# A minibinder on a helical surface of an alcohol dehydrogenase-like domain

The surface covered by this binder was mostly helical and rich in methionine, with charged side chains around its edges. It belonged to an Fe-containing alcohol dehydrogenase-like C-terminal domain-containing protein from Alternaria arborescens. The 75-residue minibinder met it through its third and fourth helices. All structures and binding effects described here were computed, and none was measured.

Target sequence: MISDKCTKEVFRHMEDALAVLLRGLTDYRNGESDNNRSEMFDGIANCQIGARNAMMGLILWNIPMGLSHAIGHQLGSTCGVMHGVTSCIMLAPVLRYNASKSEKQRRLQQSVLGIWNKVLERDEPGLADAVANFVKTLGLPSTLREVGIQEPADIEKVVDSTMTDDFGAMEGMGQKEDVLAILESAKGRETEDGCLDGDAPM

Starting binder: MSDLERLEQLQQEFKENPTEETAQKLLNYVRELVRRGASKEVKVKAYKFLQEEIEKSGDFKILMILAEAKMAIIS

This is the structural model for those sequences.
Amino acid sequence: MISDKCTKEVFRHMEDALAVLLRGLTDYRNGESDNNRSEMFDGIANCQIGARNAMMGLILWNIPMGLSHAIGHQLGSTCGVMHGVTSCIMLAPVLRYNASKSEKQRRLQQSVLGIWNKVLERDEPGLADAVANFVKTLGLPSTLREVGIQEPADIEKVVDSTMTDDFGAMEGMGQKEDVLAILESAKGRETEDGCLDGDAPM
Amino acid sequence: MSDLERLEQLQQEFKENPTEETAQKLLNYVRELVRRGASKEVKVKAYKFLQEEIEKSGDFKILMILAEAKMAIIS
């Protein structure tokens, strides 16, 4: 929860951050379409600024941001997942989880999604879906199975490590069941190409 | 002075006089703690203090400074 006296300023901060993020995405798309490397780099820079400032907005709401970093840290340190890849896997599942637990988060994500769909001429049903599809378009891993993390023992190891991670201890908000739910949602299908081998033994 | 003692001193200064200046001193020290790789105990104490103070503050400029410190810890 936050002070009632700062609510308007926090919303404006978030709106400004999202505007910068969307400018970055637009510039990246235009640069890609025009084969203009410089415009793509400018777009990436604005995306980074907008994303950082949007994260600041969530921190101002006192929403637990350390949980995604705690899970990502444990994927890297325990399972050897490259640092940049941890975010590709974990951002969409965390967005889905946050939207399912908070109407405020759901509304914020819908605002960003509305501009995302309009600017990029997309029809994504949710912000998590938009992020996941974006990661897939870049050819990057978007599931735990894609990086070899699929066995219940592997998932349990990451959950247990997250509960003792510096960021997990800092948050105080992450229950073991929440961490497990997020990781399970990030797992992906047993067969990556949409095959129905889900009936096969684990 | 130990990291924990110095942190506690700056936290108390902010509590007694919550201004942009005392918040900035705390932010500067938190950034130093992160840069040096301070212990888990020190970082957790810093984070939990910031979490509490963000909920209390009615001054957006102070809030932004506290949030920057919190961001520095989790980055």

Each design mutated the baseline, meaning the best binder up to that point.

## The fourth helix and its neighbours

A67M enlarged the binder's Ala67, which rested against target Met56 and Leu60. In silico, affinity fell far below the baseline. No reliable bound arrangement emerged, perhaps because methionine needed more room than this close approach allowed.

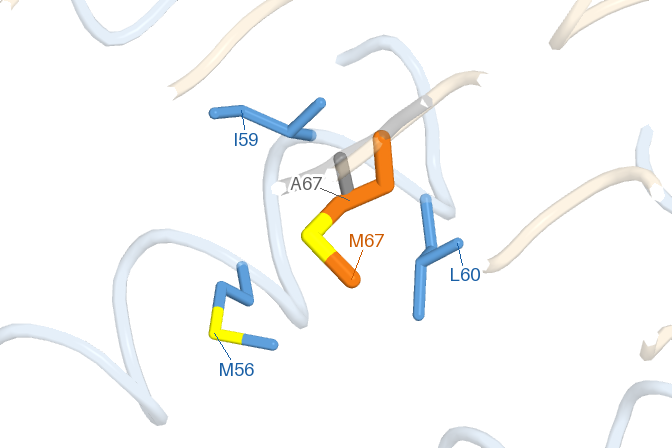
A67M beside target Met56, Ile59 and Leu60, with the old side chain gray, the new one orange and target residues blue. Throughout, dashed lines are the polar contacts of just the one model drawn; the text goes by what most predictions agree on, which may be fewer bonds.

K70Y replaced a binder lysine that lay against target Ile59 and hydrogen-bonded to Asn62. The variant was predicted to bind more strongly and became the baseline. Tyrosine kept the Ile59 contact, added packing against target Met65 and hydrogen-bonded to its backbone, while binder Ile74 gained target Met65 and His69. A ring with a polar tip probably suited this mixture of greasy side chains and accessible backbone.

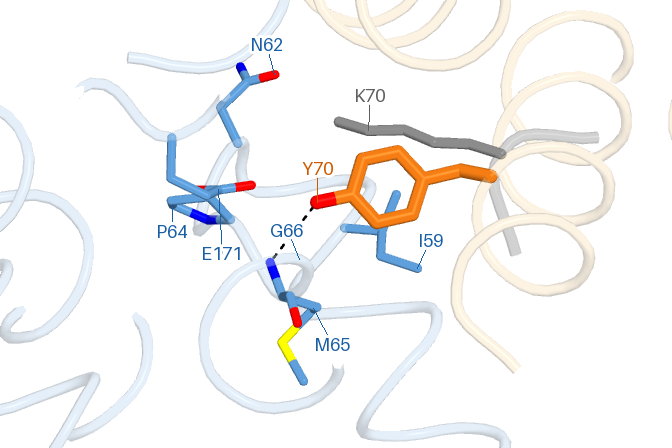
K70Y with target Ile59, Asn62 and Met65.

K48V, E68V and I74L came together. Binder Lys48 had touched target Met170, Glu68 had formed a salt bridge with target Arg52 and contacted Met56, and Ile74 had met target Met65 and His69. According to the prediction, the trio made the binder far worse at holding the target. Val48 and Leu74 kept their partners, the leucine adding target Phe167, but Val68 only grazed Met56. The lost salt bridge was a plausible cause, though it was not tested alone.

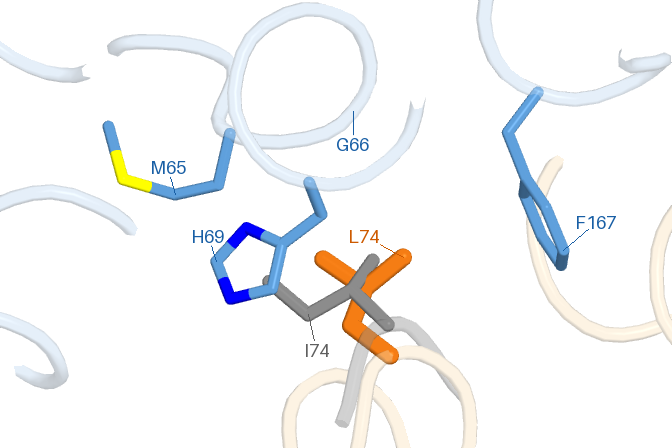
I74L with target Met65, His69 and Phe167.

L63V shortened a binder leucine that contacted target Cys6. Against the target, the modelled variant performed far worse than the baseline. Valine touched target Leu60 instead, and the binder lost both Tyr70's backbone hydrogen bond and Glu55's salt bridge to target Lys104. The shorter, beta-branched side chain may have altered how the helix sat.

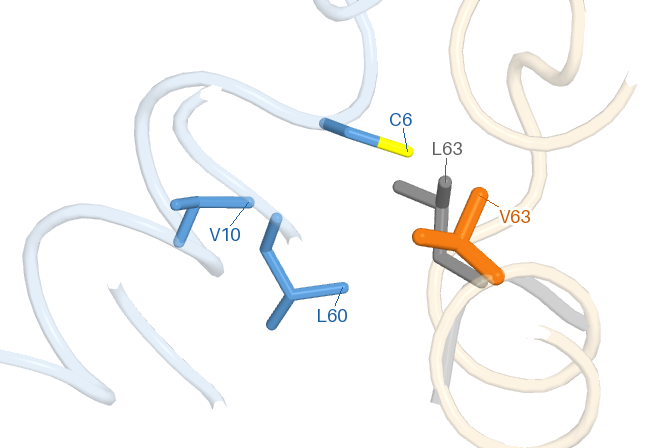
L63V with target Cys6, Val10 and Leu60.

## The third helix and the centre of the interface

Y47Q exchanged a binder tyrosine that lay against target Gly66, Phe167, Met170 and Glu171 and hydrogen-bonded to that glutamate. With this mutation, binding was expected to decrease sharply. Glutamine made only a glancing contact with Glu171, and binder Tyr70 lost its backbone hydrogen bond. A flexible amide apparently could not replace the ring's broad surface.

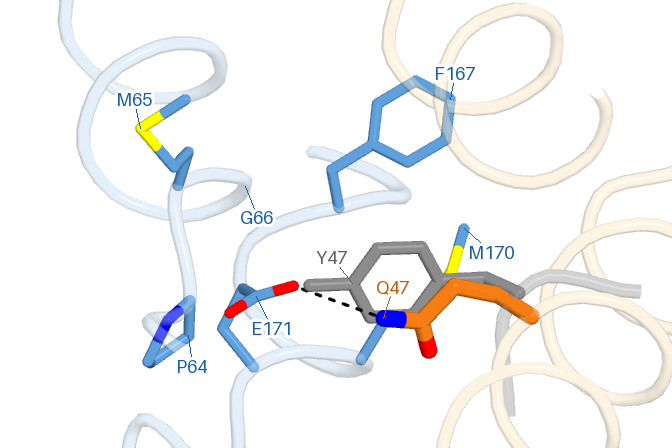
Y47Q with target Gly66, Phe167, Met170 and Glu171.

The next design combined E55D, Y70A and M71I. Binder Glu55 had contacted target Asn62 and Lys104, Tyr70 had engaged target Ile59 and Met65, and Met71 had covered target Met55, Met56 and Ile59. Computed affinity declined steeply relative to the baseline. Ile71 kept its partners and added target Arg52, but Asp55 lacked the salt bridge and Ala70 retained only Ile59. Either shortening could have contributed.

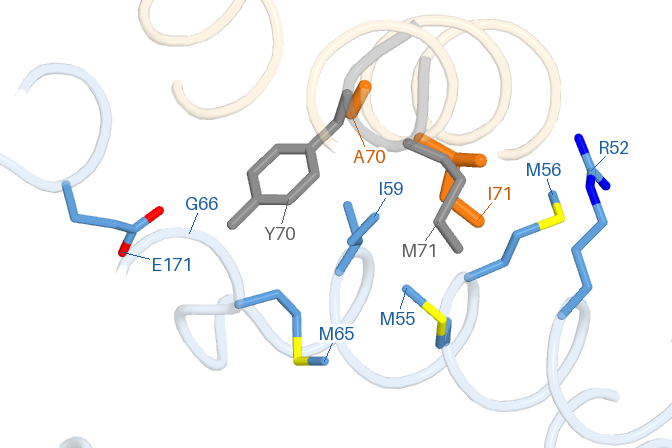
M71I and Y70A with target Arg52, Met55, Met56, Ile59 and Met65.

## The binder's loop and the adjoining helix ends

S57K lengthened a binder loop serine that only brushed target Ser3 and Cys6. The model suggested tighter binding, and the mutation was carried forward. Lysine lay against Cys6 and hydrogen-bonded to target Asn62 and the backbone of Leu60. Its long stem probably delivered the amino group to acceptors beyond serine's reach.

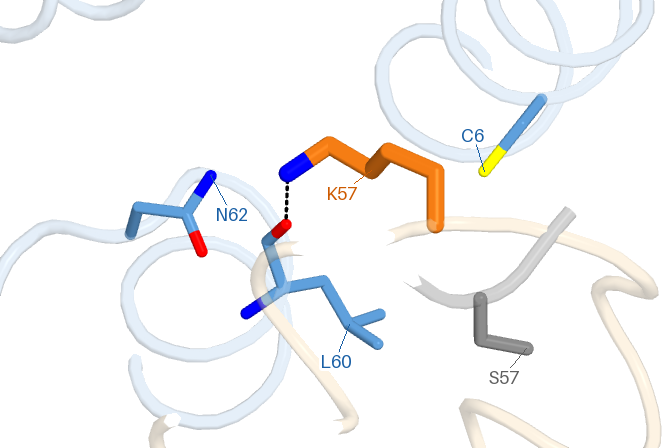
S57K with target Cys6, Leu60 and Asn62.

M64K put a charge in place of binder Met64, which touched target His13 and Met56. By the prediction, this left the binder about as good at holding the target, and the baseline stayed. Lysine lost His13 but kept Met56, so its hydrocarbon stem may have partly stood in for methionine.

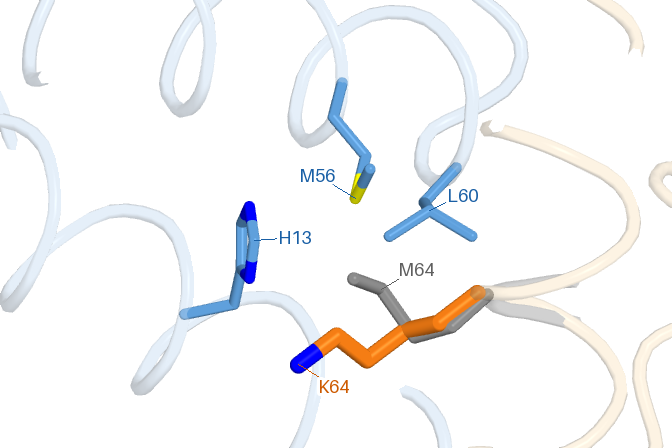
M64K with target His13, Met56 and Leu60.

F60L, L63S and Y70R were introduced together. Binder Phe60 had covered target Glu9, Val10, His13 and Leu60; Leu63 now only skimmed target Cys6 and Leu60; and Tyr70 still engaged target Ile59 and Met65. In the computation, this variant performed far worse than the baseline. It yielded no trustworthy complex to inspect, although giving up two rings and a leucine plausibly removed too much nonpolar surface.

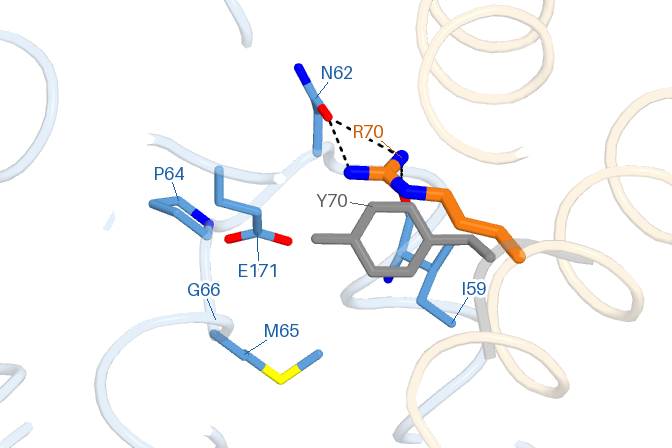
Y70R with target Ile59, Asn62 and Met65.

E55P altered the third-helix glutamate that touched target Asn62 and paired with Lys104. Binding was expected to decrease relative to the baseline. Proline merely brushed target Met1 and Asn62, and binder Lys57 lost contact with target Cys6. Besides removing the salt bridge, proline may have distorted the helix, since it lacks a backbone amide hydrogen.

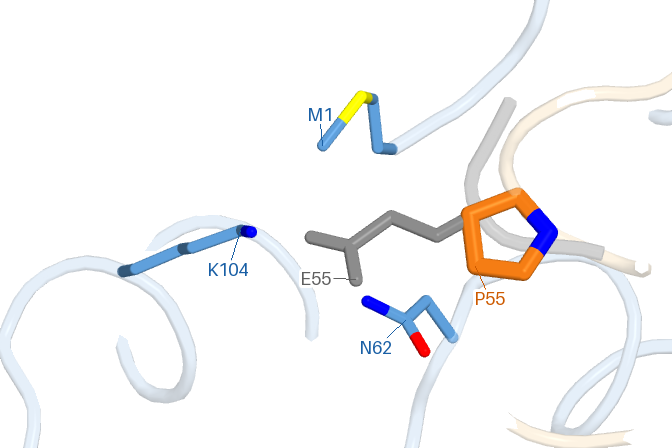
E55P with target Met1, Asn62 and Lys104.

K57Q changed the binder lysine that reached target Cys6, Asn62 and the Leu60 backbone. In silico, affinity dropped below the baseline. Like the original serine, glutamine only grazed target Ser3 and Cys6. Polarity alone seemed insufficient without lysine's length and charged tip.

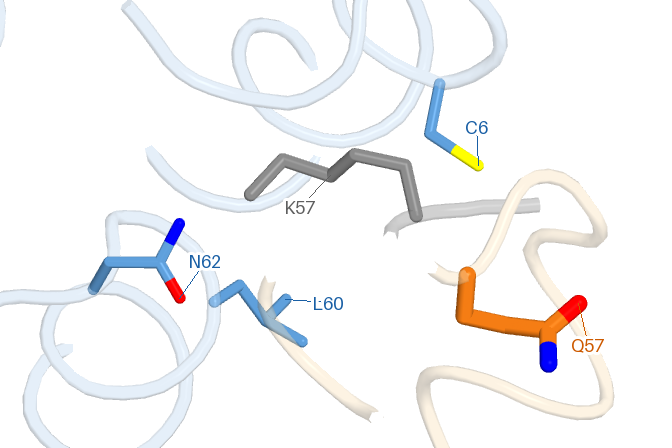
K57Q with target Cys6, Leu60 and Asn62.

## The target's Phe167–Glu171 edge and the binder's first helix

Y47I, K57V and I74E formed one design. Binder Tyr47 had touched target Met170 and hydrogen-bonded to Glu171, Lys57 had bonded to target Leu60 and Asn62, and Ile74 had contacted target Met65 and His69. The variant was predicted to bind far less strongly. Ile47 met target Phe167 and Met170, but neither it nor Val57 kept the hydrogen bonds. Glu74 hydrogen-bonded to His69 yet sat near the like-charged Glu171. These possible costs could not be separated.

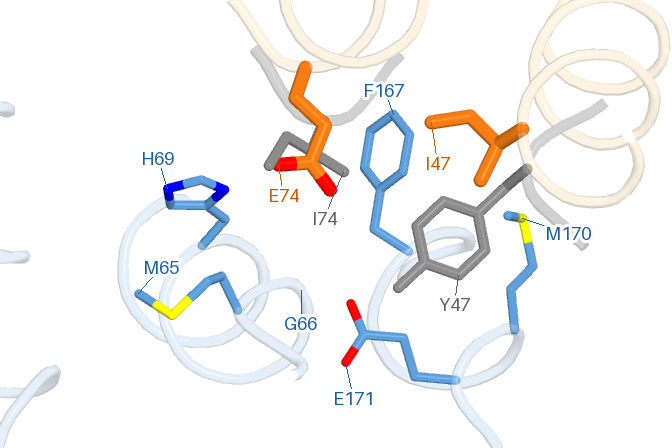
I74E and Y47I with target His69, Phe167, Met170 and Glu171.

Q11M changed a glutamine in the binder's first helix that had no lasting target contact. The prediction made the binder neither clearly better nor worse at holding the target, so the baseline stood. Methionine also stayed clear of the target, which probably explained the indifference.

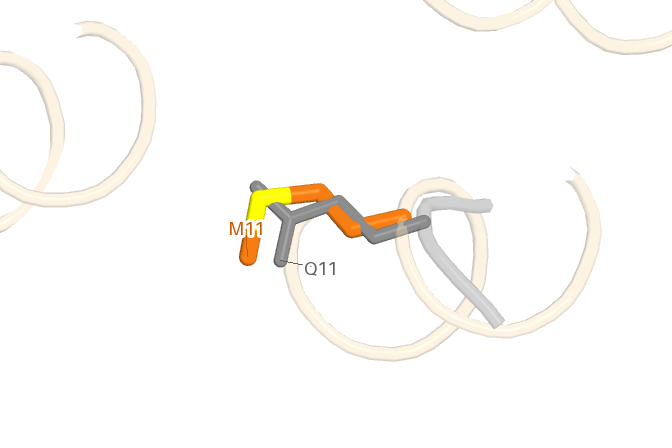
Q11M, with no target residue near enough to be drawn.

Y47V removed the binder ring that contacted target Met170 and hydrogen-bonded to Glu171. The modelled variant performed worse than the baseline. Valine kept only Met170. Together with the glutamine result, this suggested that the site preferred nonpolar bulk and a polar tip in one side chain.

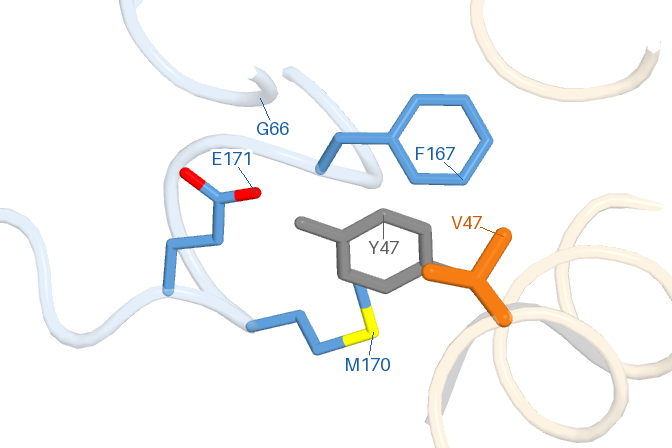
Y47V with target Phe167, Met170 and Glu171.

## Around the target's Ile59 and Leu60

Q11M returned alongside G58I and A67G. Binder Gln11 lay away from the target, Gly58 skimmed target Ile2 and Cys6, and Ala67 rested on target Met56 and Leu60. Binding was expected to increase, and all three mutations entered the baseline. Met11 and Ile58 made no lasting target contact, while Gly67 lightly touched target Met56, Ile59 and Leu60. Binder Tyr47 gained packing against target Gly66 and Phe167 and a hydrogen bond to the Gly66 backbone. Glycine may have let the helix settle closer, consistent with the A67M result. Q11M alone had changed little, but neither of the other mutations was isolated.

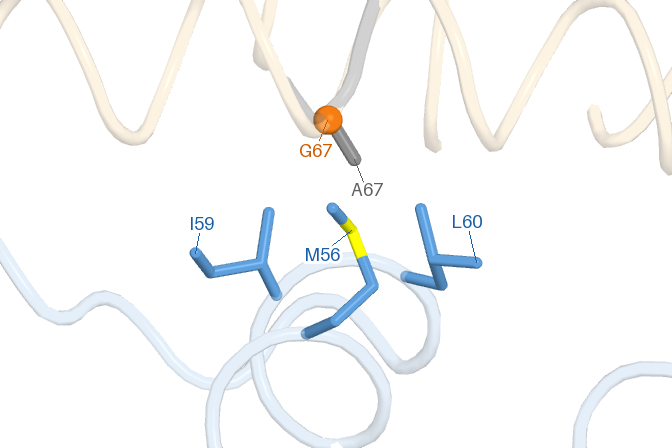
A67G with target Met56, Ile59 and Leu60.

Y70R, now by itself, replaced the binder tyrosine that lay against target Ile59 and Met65 and bonded to the Met65 backbone. Computed affinity fell far below the baseline. Arginine kept Ile59, hydrogen-bonded to its backbone and formed a salt bridge with target Glu171. However, it lost Met65, and binder Tyr47 lost target Gly66 and Phe167. The new polar bonds apparently did not repay the lost packing.

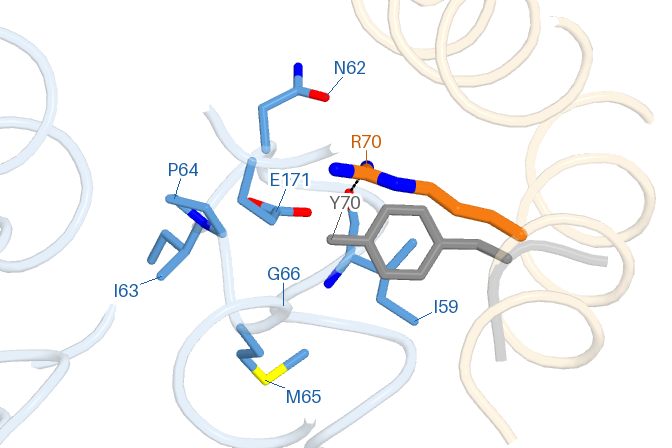
Y70R with target Ile59, Met65 and Glu171.

## The whole interface

The best design carried Q11M, S57K, G58I, A67G and K70Y. It was predicted to bind far better than the starting binder, with a confidently modelled interface.

Final binder: MSDLERLEQLMQEFKENPTEETAQKLLNYVRELVRRGASKEVKVKAYKFLQEEIEKKIDFKILMILGEAYMAIIS

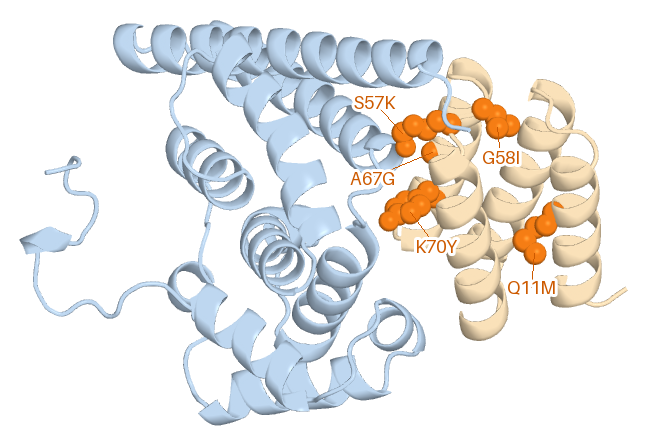
The final complex, with the target pale blue, the binder pale orange and side chains that differ from the start as orange spheres.

The predictions favored tyrosines at binder positions 47 and 70, combining ring packing with hydrogen bonds: to target Gly66 and Glu171 from the first, and to Met65 from the second. They also favored lysine at 57, reaching target Asn62 and the Leu60 backbone, glutamate at 55, pairing with target Lys104, and leucine over valine at 63. Position 67, facing target Met56 and Leu60, was best kept small.

Binder Phe60, Met71 and Ile74 supplied further nonpolar packing, and Glu68 paired with target Arg52, although these were changed only in combinations. Positions 11 and 64 tolerated the substitutions tried. The predictions argued against bulk at 67, proline at 55, shorter side chains at 57, and giving up either tyrosine, even in exchange for a salt bridge.